Engineer: The target is a NUDIX domain-containing protein from Mycoplasmatota, and our nanobody addresses a site made of strand, helix and loop residues.

Target: MRRYNLIMVLDPSEQHILMCHRQSDPYKGKYNLVGGKIDDGEVIINSAYRELFEETGITRDEITLYPYLDFLWHPIKMSMNVFIGRLKHSVTLVEEVHPLTWVSINENFFDSDLYAGEGNIGHMVQIYHEIRGEIFDN

Starting nanobody: QVQLQESGGGLVQAGGSLRLSCAASGTTEGIKFMGWYRQAPGKEREFVATILKSGKPYYADSVKGRFTISRDNAKNTVYLQMNSLKPEDTAVYYCAVFLVLRRIEGYWGQGTQVTVSS

Modelled complex:
Amino acid sequence: MRRYNLIMVLDPSEQHILMCHRQSDPYKGKYNLVGGKIDDGEVIINSAYRELFEETGITRDEITLYPYLDFLWHPIKMSMNVFIGRLKHSVTLVEEVHPLTWVSINENFFDSDLYAGEGNIGHMVQIYHEIRGEIFDN
Amino acid sequence: QVQLQESGGGLVQAGGSLRLSCAASGTTEGIKFMGWYRQAPGKEREFVATILKSGKPYYADSVKGRFTISRDNAKNTVYLQMNSLKPEDTAVYYCAVFLVLRRIEGYWGQGTQVTVSS
Repeated sequence: MRRYNLIMVLDPSEQHILMCHRQSDPYKGKYNLVGGKIDDGEVIINSAYRELFEETGITRDEITLYPYLDFLWHPIKMSMNVFIGRLKHSVTLVEEVHPLTWVSINENFFDSDLYAGEGNIGHMVQIYHEIRGEIFDN
Repeated sequence: QVQLQESGGGLVQAGGSLRLSCAASGTTEGIKFMGWYRQAPGKEREFVATILKSGKPYYADSVKGRFTISRDNAKNTVYLQMNSLKPEDTAVYYCAVFLVLRRIEGYWGQGTQVTVSS
């Protein structure tokens, strides 16, 4: 089973999600969520915070991550642990490899010419739209 | 266990139409998304279309305006009406369903061949 994390990072207004513009395969030229492979023996939520910091410079002080979805795709034997968080305030991003951009949550994330994941991000964001009042303590 | 039965593929001339169907069984609840993927020889599997339980559809740009996805919730069946077919639409088309219980679980069918001749 291939195991990955993804992090759905919302700005403080919950109107944008943070995406990286992939500079290499897989998905070169497309926008993806921050994330990566879970290292053997690594606690899953710590992997999410580590990947987020490495790729964006966002620290644990600036965001609280919550388990959001476990995405299990049986035919290709892949699992993804999706975390979600809302920034407490605006931050200065520190790009690692891929340029970062804020993308409106109203985009068509099923557009596979622009967005990675072959519709997976579209499914994640559609669920967000349906339960957004139930995710964060306000 | 979810079982998927695709039908409707075949050989068609460019500019022609086909209608694919996929019936899902083995679940009593919770098919949030139903959709279609395709894989041409030597290419990676790519997204074609998905439709929510509400009936709201989403399409890949390559098929937008030519393909229409629909679903019948009472029959747990998804359809893909493919119009203005092009040779580049030639692929095996896979039905996909996604259950949303404690997590998203995806299931794919065996596939149905669509061949578009020039």

Analyst: Every structure and binding outcome here is a computed prediction, and none is measured. Numbering is sequential along each chain, with no antibody scheme.

Engineer: The binder's Phe98, in CDR3, rests against target Phe71, Trp73 and His123. Does F98S improve binding?

Analyst: No, predicted binding is worse, so the parent sequence stays. No reliable pose emerges, probably because serine is too small to fill the space among those rings.

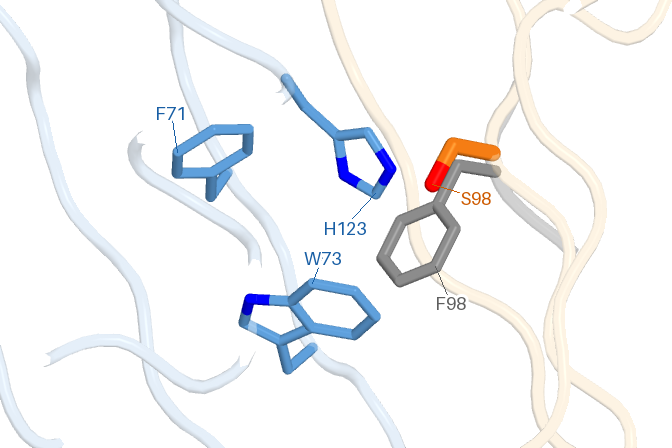
F98S beside target Phe71, Trp73 and His123, with the old side chain gray, the new one orange and target residues blue. Each close-up shows one of several predicted models, with close polar atoms joined by dashes; the description keeps to bonds found in a majority of the models.

Engineer: Lys32 in CDR1 forms a salt bridge with target Glu130. With K32Y and F98W together, does the binder hold on any differently?

Analyst: Yes, it is predicted to hold better, and both mutations carry forward. Tyr32 lies against Glu130 and hydrogen-bonds to it, while Trp98 meets target Trp73 and His123. Binder Phe47 loses a backbone hydrogen bond to target Glu118. Added aromatic surface may help, but neither mutation can take sole credit.

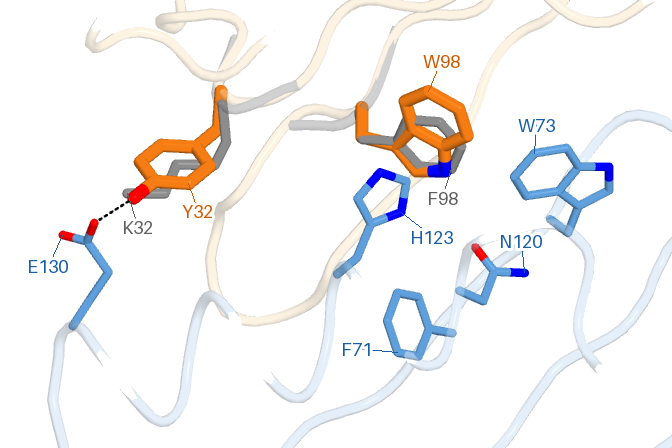
F98W and K32Y with target Phe71, Trp73, Asn120, His123 and Glu130.

Engineer: In CDR2, Leu52 contacts target Gln126 and Tyr58 contacts target Phe110. CDR3's Ile104 touches target Leu69 and Ile127 and pairs backbones with Asp70. I only want improvements. Does L52A with Y58H and I104M qualify?

Analyst: It qualifies; predicted binding rises, and all three join the parent sequence. Ala52 grazes target Glu130, and His58 keeps Phe110 while hydrogen-bonding to Gln126. Met104 meets target Phe71 and His123, pairing backbones with both Asp70 and Leu72. Binder Tyr32 also reaches Ile127. The added hydrogen bonds plausibly contribute.

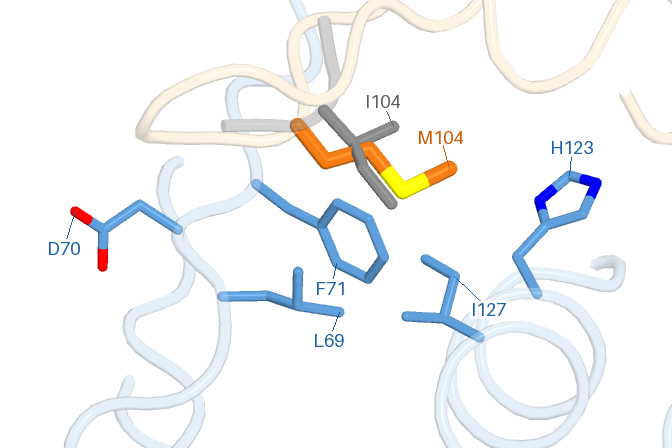
I104M with target Leu69, Asp70, Phe71, His123 and Ile127.

Engineer: CDR3's Gly106 shares a backbone hydrogen bond with target Leu72. If we make G106R, do we lose affinity?

Analyst: Yes, predicted affinity falls sharply, so glycine stays. Arg106 leans on target Trp73, but binder Arg103 leaves target Asp70, and binder Met104 and Glu105 lose their links to Leu72. The long, positive side chain seems to unsettle CDR3 along the strand.

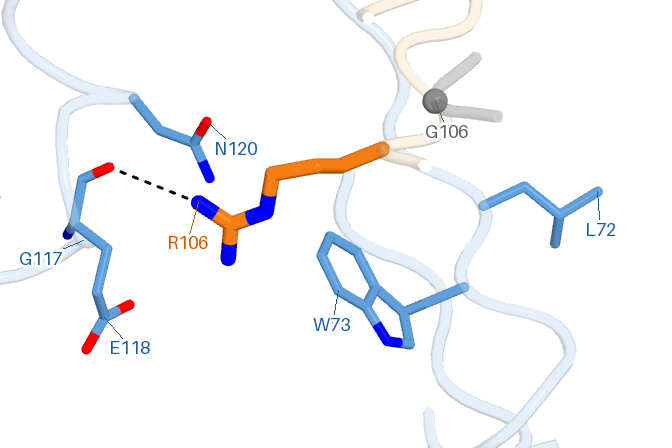
G106R with target Leu72, Trp73, Gly117, Glu118 and Asn120.

Engineer: CDR3's Val100 just brushes target Leu69 and Ile127. Does V100L make a better or a worse binder?

Analyst: A better one, as modelled, and it is kept. Leu100 itself only skims Leu69, which explains little. Binder Glu105, Gly106 and Tyr107 gain hydrogen bonds to target His74, though Met104 leaves target His123. Leucine may help indirectly, by reseating the loop.

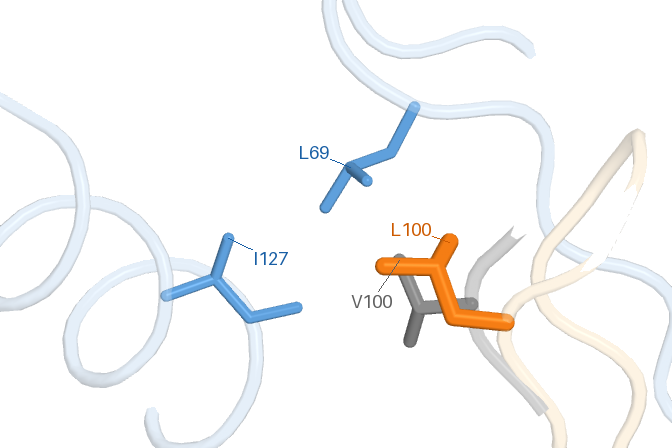
V100L with target Leu69 and Ile127.

Engineer: Binder Ala52 grazes target Gln126 and Glu130, as Leu100 does target Leu69. Is A52G with L100F an upgrade?

Analyst: No, the prediction is more of a sidegrade, and the parent sequence stands. Phe100 sits more fully on Leu69, but Gly52 has no stable contact and binder Ser54 loses its hydrogen bond to Glu130. Gain and loss may cancel.

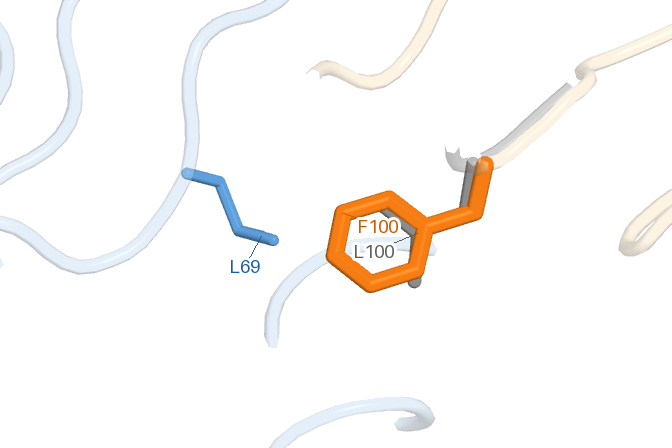
L100F with target Leu69.

Engineer: Binder His58 engages target Phe110 and Gln126, and its neighbour Tyr59 brushes target Asn108. CDR3's Arg103 lies on target Asp70 and Leu72 and hydrogen-bonds to Ser79. Do H58L, Y59T and R103N together improve binding?

Analyst: No, predicted binding is far worse, and none is kept. There is no dependable pose to inspect. Losing histidine's hydrogen bond or arginine's reach could matter, but the effects cannot be separated.

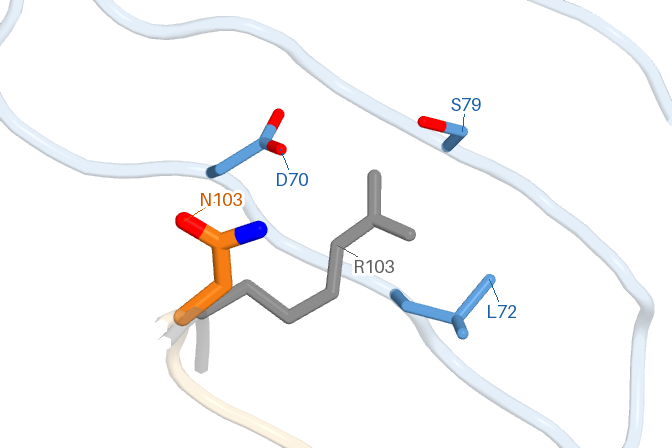
R103N, laid onto the parent's pose, with target Asp70, Leu72 and Ser79.

Engineer: CDR3's Leu99 has no lasting target contact, while Gly106 pairs backbones with target Leu72 and His74. Does L99K with G106E change the binder's hold?

Analyst: Yes, the modelled hold is better, and both carry forward. Lys99 also lacks a stable contact, while Glu106 lies against target Trp73 and hydrogen-bonds to it. Binder Tyr59 gains a backbone hydrogen bond to target Asn108, and Leu100 settles on target Leu69. Binder Tyr37 and Trp98 lose Trp73, and Trp98 also loses target Phe71. Glutamate, a good hydrogen-bond acceptor, may suit tryptophan, though Lys99 could contribute too.

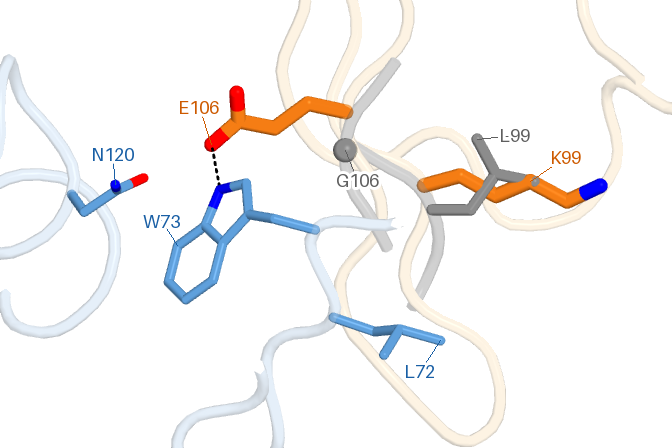
G106E and L99K with target Leu72, Trp73 and Asn120.

Engineer: CDR2's Lys56 rests on target Gln126. Does K56Y qualify as an improvement?

Analyst: It does; computed binding goes up, and Tyr56 enters the parent sequence. Its partner is still Gln126, so no new contact explains the gain. A flat ring may cover glutamine's amide better than a flexible lysine does.

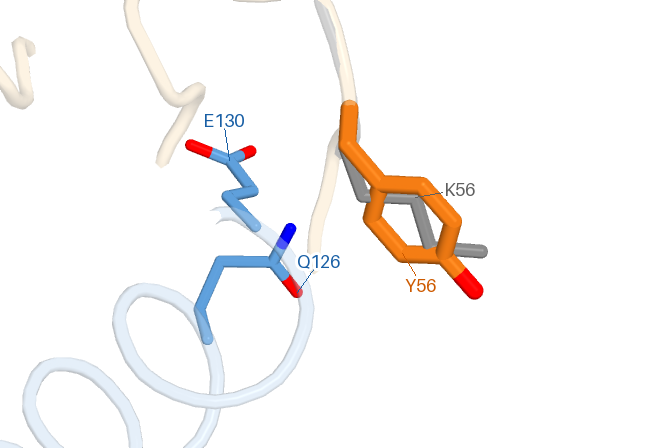
K56Y with target Gln126 and Glu130.

Engineer: Binder Tyr32 touches target Ile127 and Glu130, hydrogen-bonding to the latter. CDR3's Arg102 skims target Asp70. Do Y32F and R102S cost us affinity?

Analyst: Yes, predicted affinity drops steeply, and both are dropped. Phe32 keeps both partners but lacks the hydroxyl for that hydrogen bond, and Ser102 still skims Asp70. The missing bond may matter, as may removing positive charge near an aspartate.

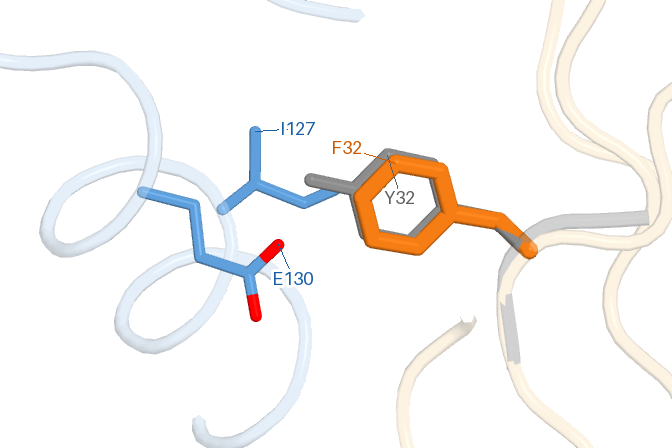
Y32F with target Ile127 and Glu130.

Engineer: Binder Tyr56 and His58 both engage target Gln126, His58 also meets target Phe110, and Glu106 bonds to target Trp73. Do Y56K, H58F and E106Q give a better or a worse binder?

Analyst: A much worse one, by prediction, so the parent sequence stays. Lys56 hardly reaches Gln126, Phe58 touches Phe110 and Gln126 without a hydrogen bond, and Gln106 only brushes target Leu72 and Trp73. Binder Trp98 gains a hydrogen bond to target Asn120, while Asp61 loses one to target Asn108. Undoing K56Y probably hurts, and the lost bonds may add to it.

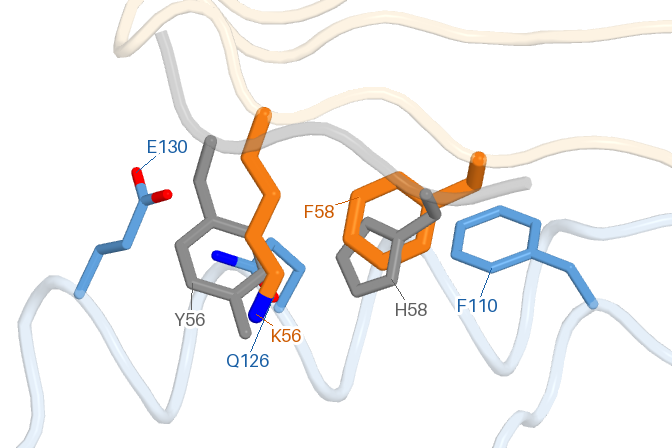
H58F and Y56K with target Phe110, Gln126 and Glu130.

Engineer: Binder Tyr56 lies on target Gln126. Is Y56N alone an upgrade?

Analyst: No, it is a large predicted downgrade, and tyrosine stays. Asn56 scarcely meets Gln126, although binder His58 now presses against that residue. Asparagine is probably too small to replace the ring's surface.

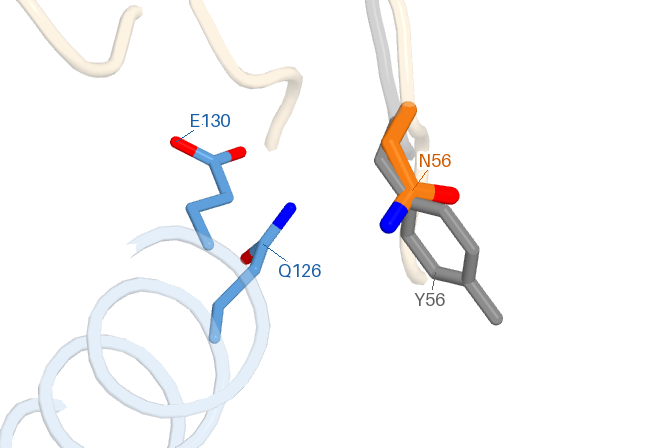
Y56N with target Gln126 and Glu130.

Engineer: Return to binder Tyr32, on target Ile127 and Glu130, and Arg102, near target Asp70. Does Y32F with R102K bind better?

Analyst: No, it is predicted to bind worse and is not kept. Phe32 again keeps its partners without the hydrogen bond, and Lys102 grazes Asp70. The loss is smaller than with Ser102, suggesting that length or positive charge helps there.

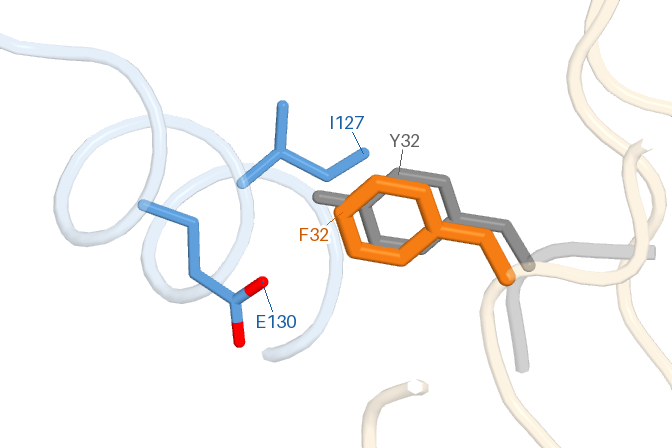
Y32F beside target Ile127 and Glu130.

Engineer: Binder Tyr32 still bonds to target Glu130, and Arg103 lies across target Asp70 and Leu72. Does the variant with Y32A and R103Y hold on differently?

Analyst: Yes, it loses much of its predicted hold, so neither carries forward. Its placement is too uncertain to read contacts. Alanine removes both ring and hydroxyl, and tyrosine may suit Asp70 less than arginine does; either could be responsible.

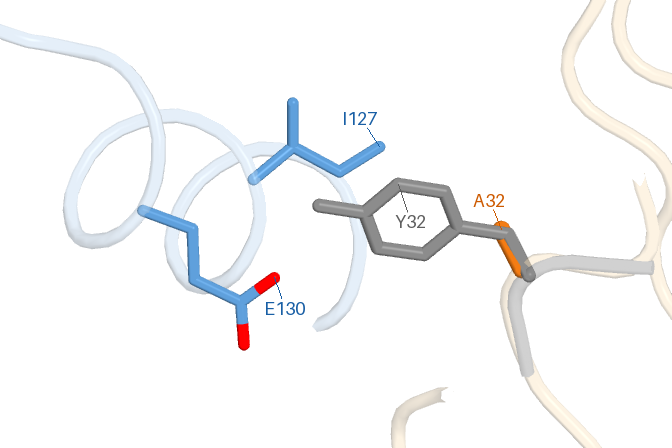
Y32A, laid onto the parent's pose, with target Ile127 and Glu130.

Engineer: Binder Tyr56 covers target Gln126, and Glu106 bonds to target Trp73. Does Y56Q with E106S qualify as a gain?

Analyst: It doesn't; predicted binding goes down, leaving the parent sequence unchanged. Gln56 still rests on Gln126, but Ser106 only grazes Trp73, with no hydrogen bond. Serine may be too short, and the missing ring may also count.

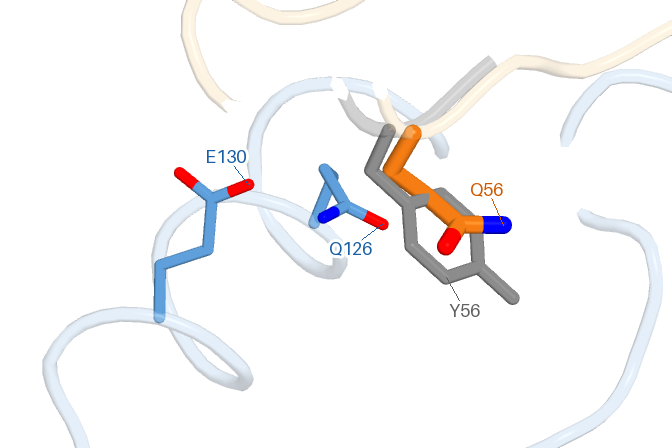
Y56Q with target Gln126 and Glu130.

Engineer: CDR2's Thr50 touches target Phe110 and His123 and hydrogen-bonds to the histidine, as Glu106 does to target Trp73. If we make T50V and E106L, do we lose affinity?

Analyst: Yes, expected affinity falls greatly, and neither is kept. No trustworthy pose results. Both mutations replace hydrogen-bonding groups with hydrocarbon of similar size, suggesting that polarity matters at one position or both.

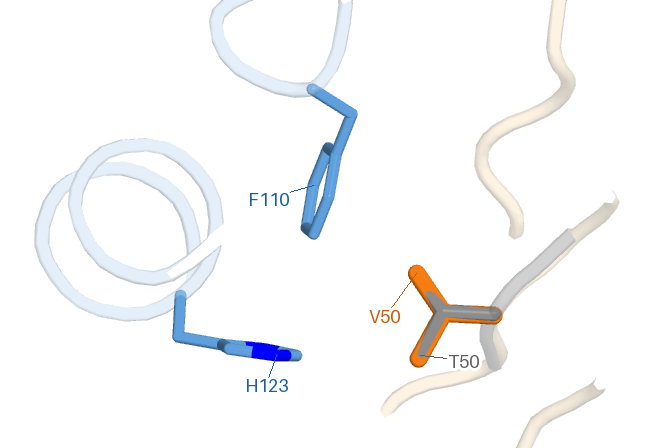
T50V, laid onto the parent's pose, with target Phe110 and His123.

Engineer: Which design comes out best?

Analyst: The one carrying K32Y, L52A, K56Y, Y58H, F98W, L99K, V100L, I104M and G106E. It is predicted to bind far better than the start, with a confidently modelled interface.

Best sequence: QVQLQESGGGLVQAGGSLRLSCAASGTTEGIYFMGWYRQAPGKEREFVATIAKSGYPHYADSVKGRFTISRDNAKNTVYLQMNSLKPEDTAVYYCAVWKLLRRMEEYWGQGTQVTVSS

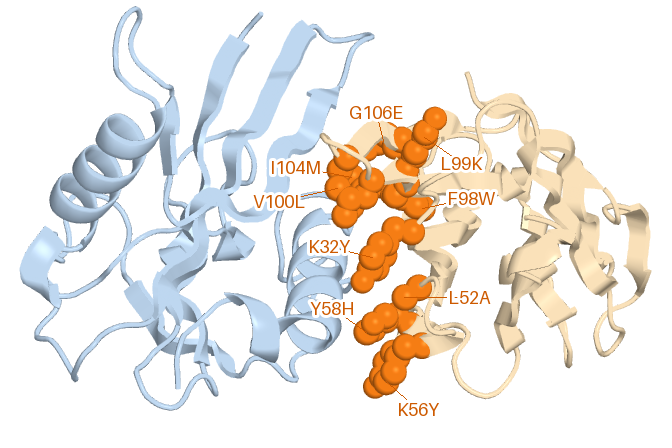
The final complex, with the target pale blue, the binder pale orange and side chains that differ from the start as orange spheres.

Engineer: So what does this target want from a binder?

Analyst: Along the target's helix, the predictions favor rings and hydrogen-bonding groups. Binder Tyr56 on target Gln126 has the most direct support. Evidence from combined mutations also favors Tyr32 at target Glu130, His58 between target Phe110 and Gln126, and Thr50 and Trp98 at target His123.

Along the strand, they favor CDR3 backbone pairing through Met104, with Leu100 at target Leu69, a long Arg103 across target Asp70 and Leu72, and Glu106 bonding to target Trp73. Of these, only Leu100 shows its benefit alone.

In the binder, the predictions argue against serine at 98, asparagine at 56 and arginine at 106. Less certainly, they disfavor serine at 102 and removing the hydrogen-bonding groups at 32, 50, 58 and 106.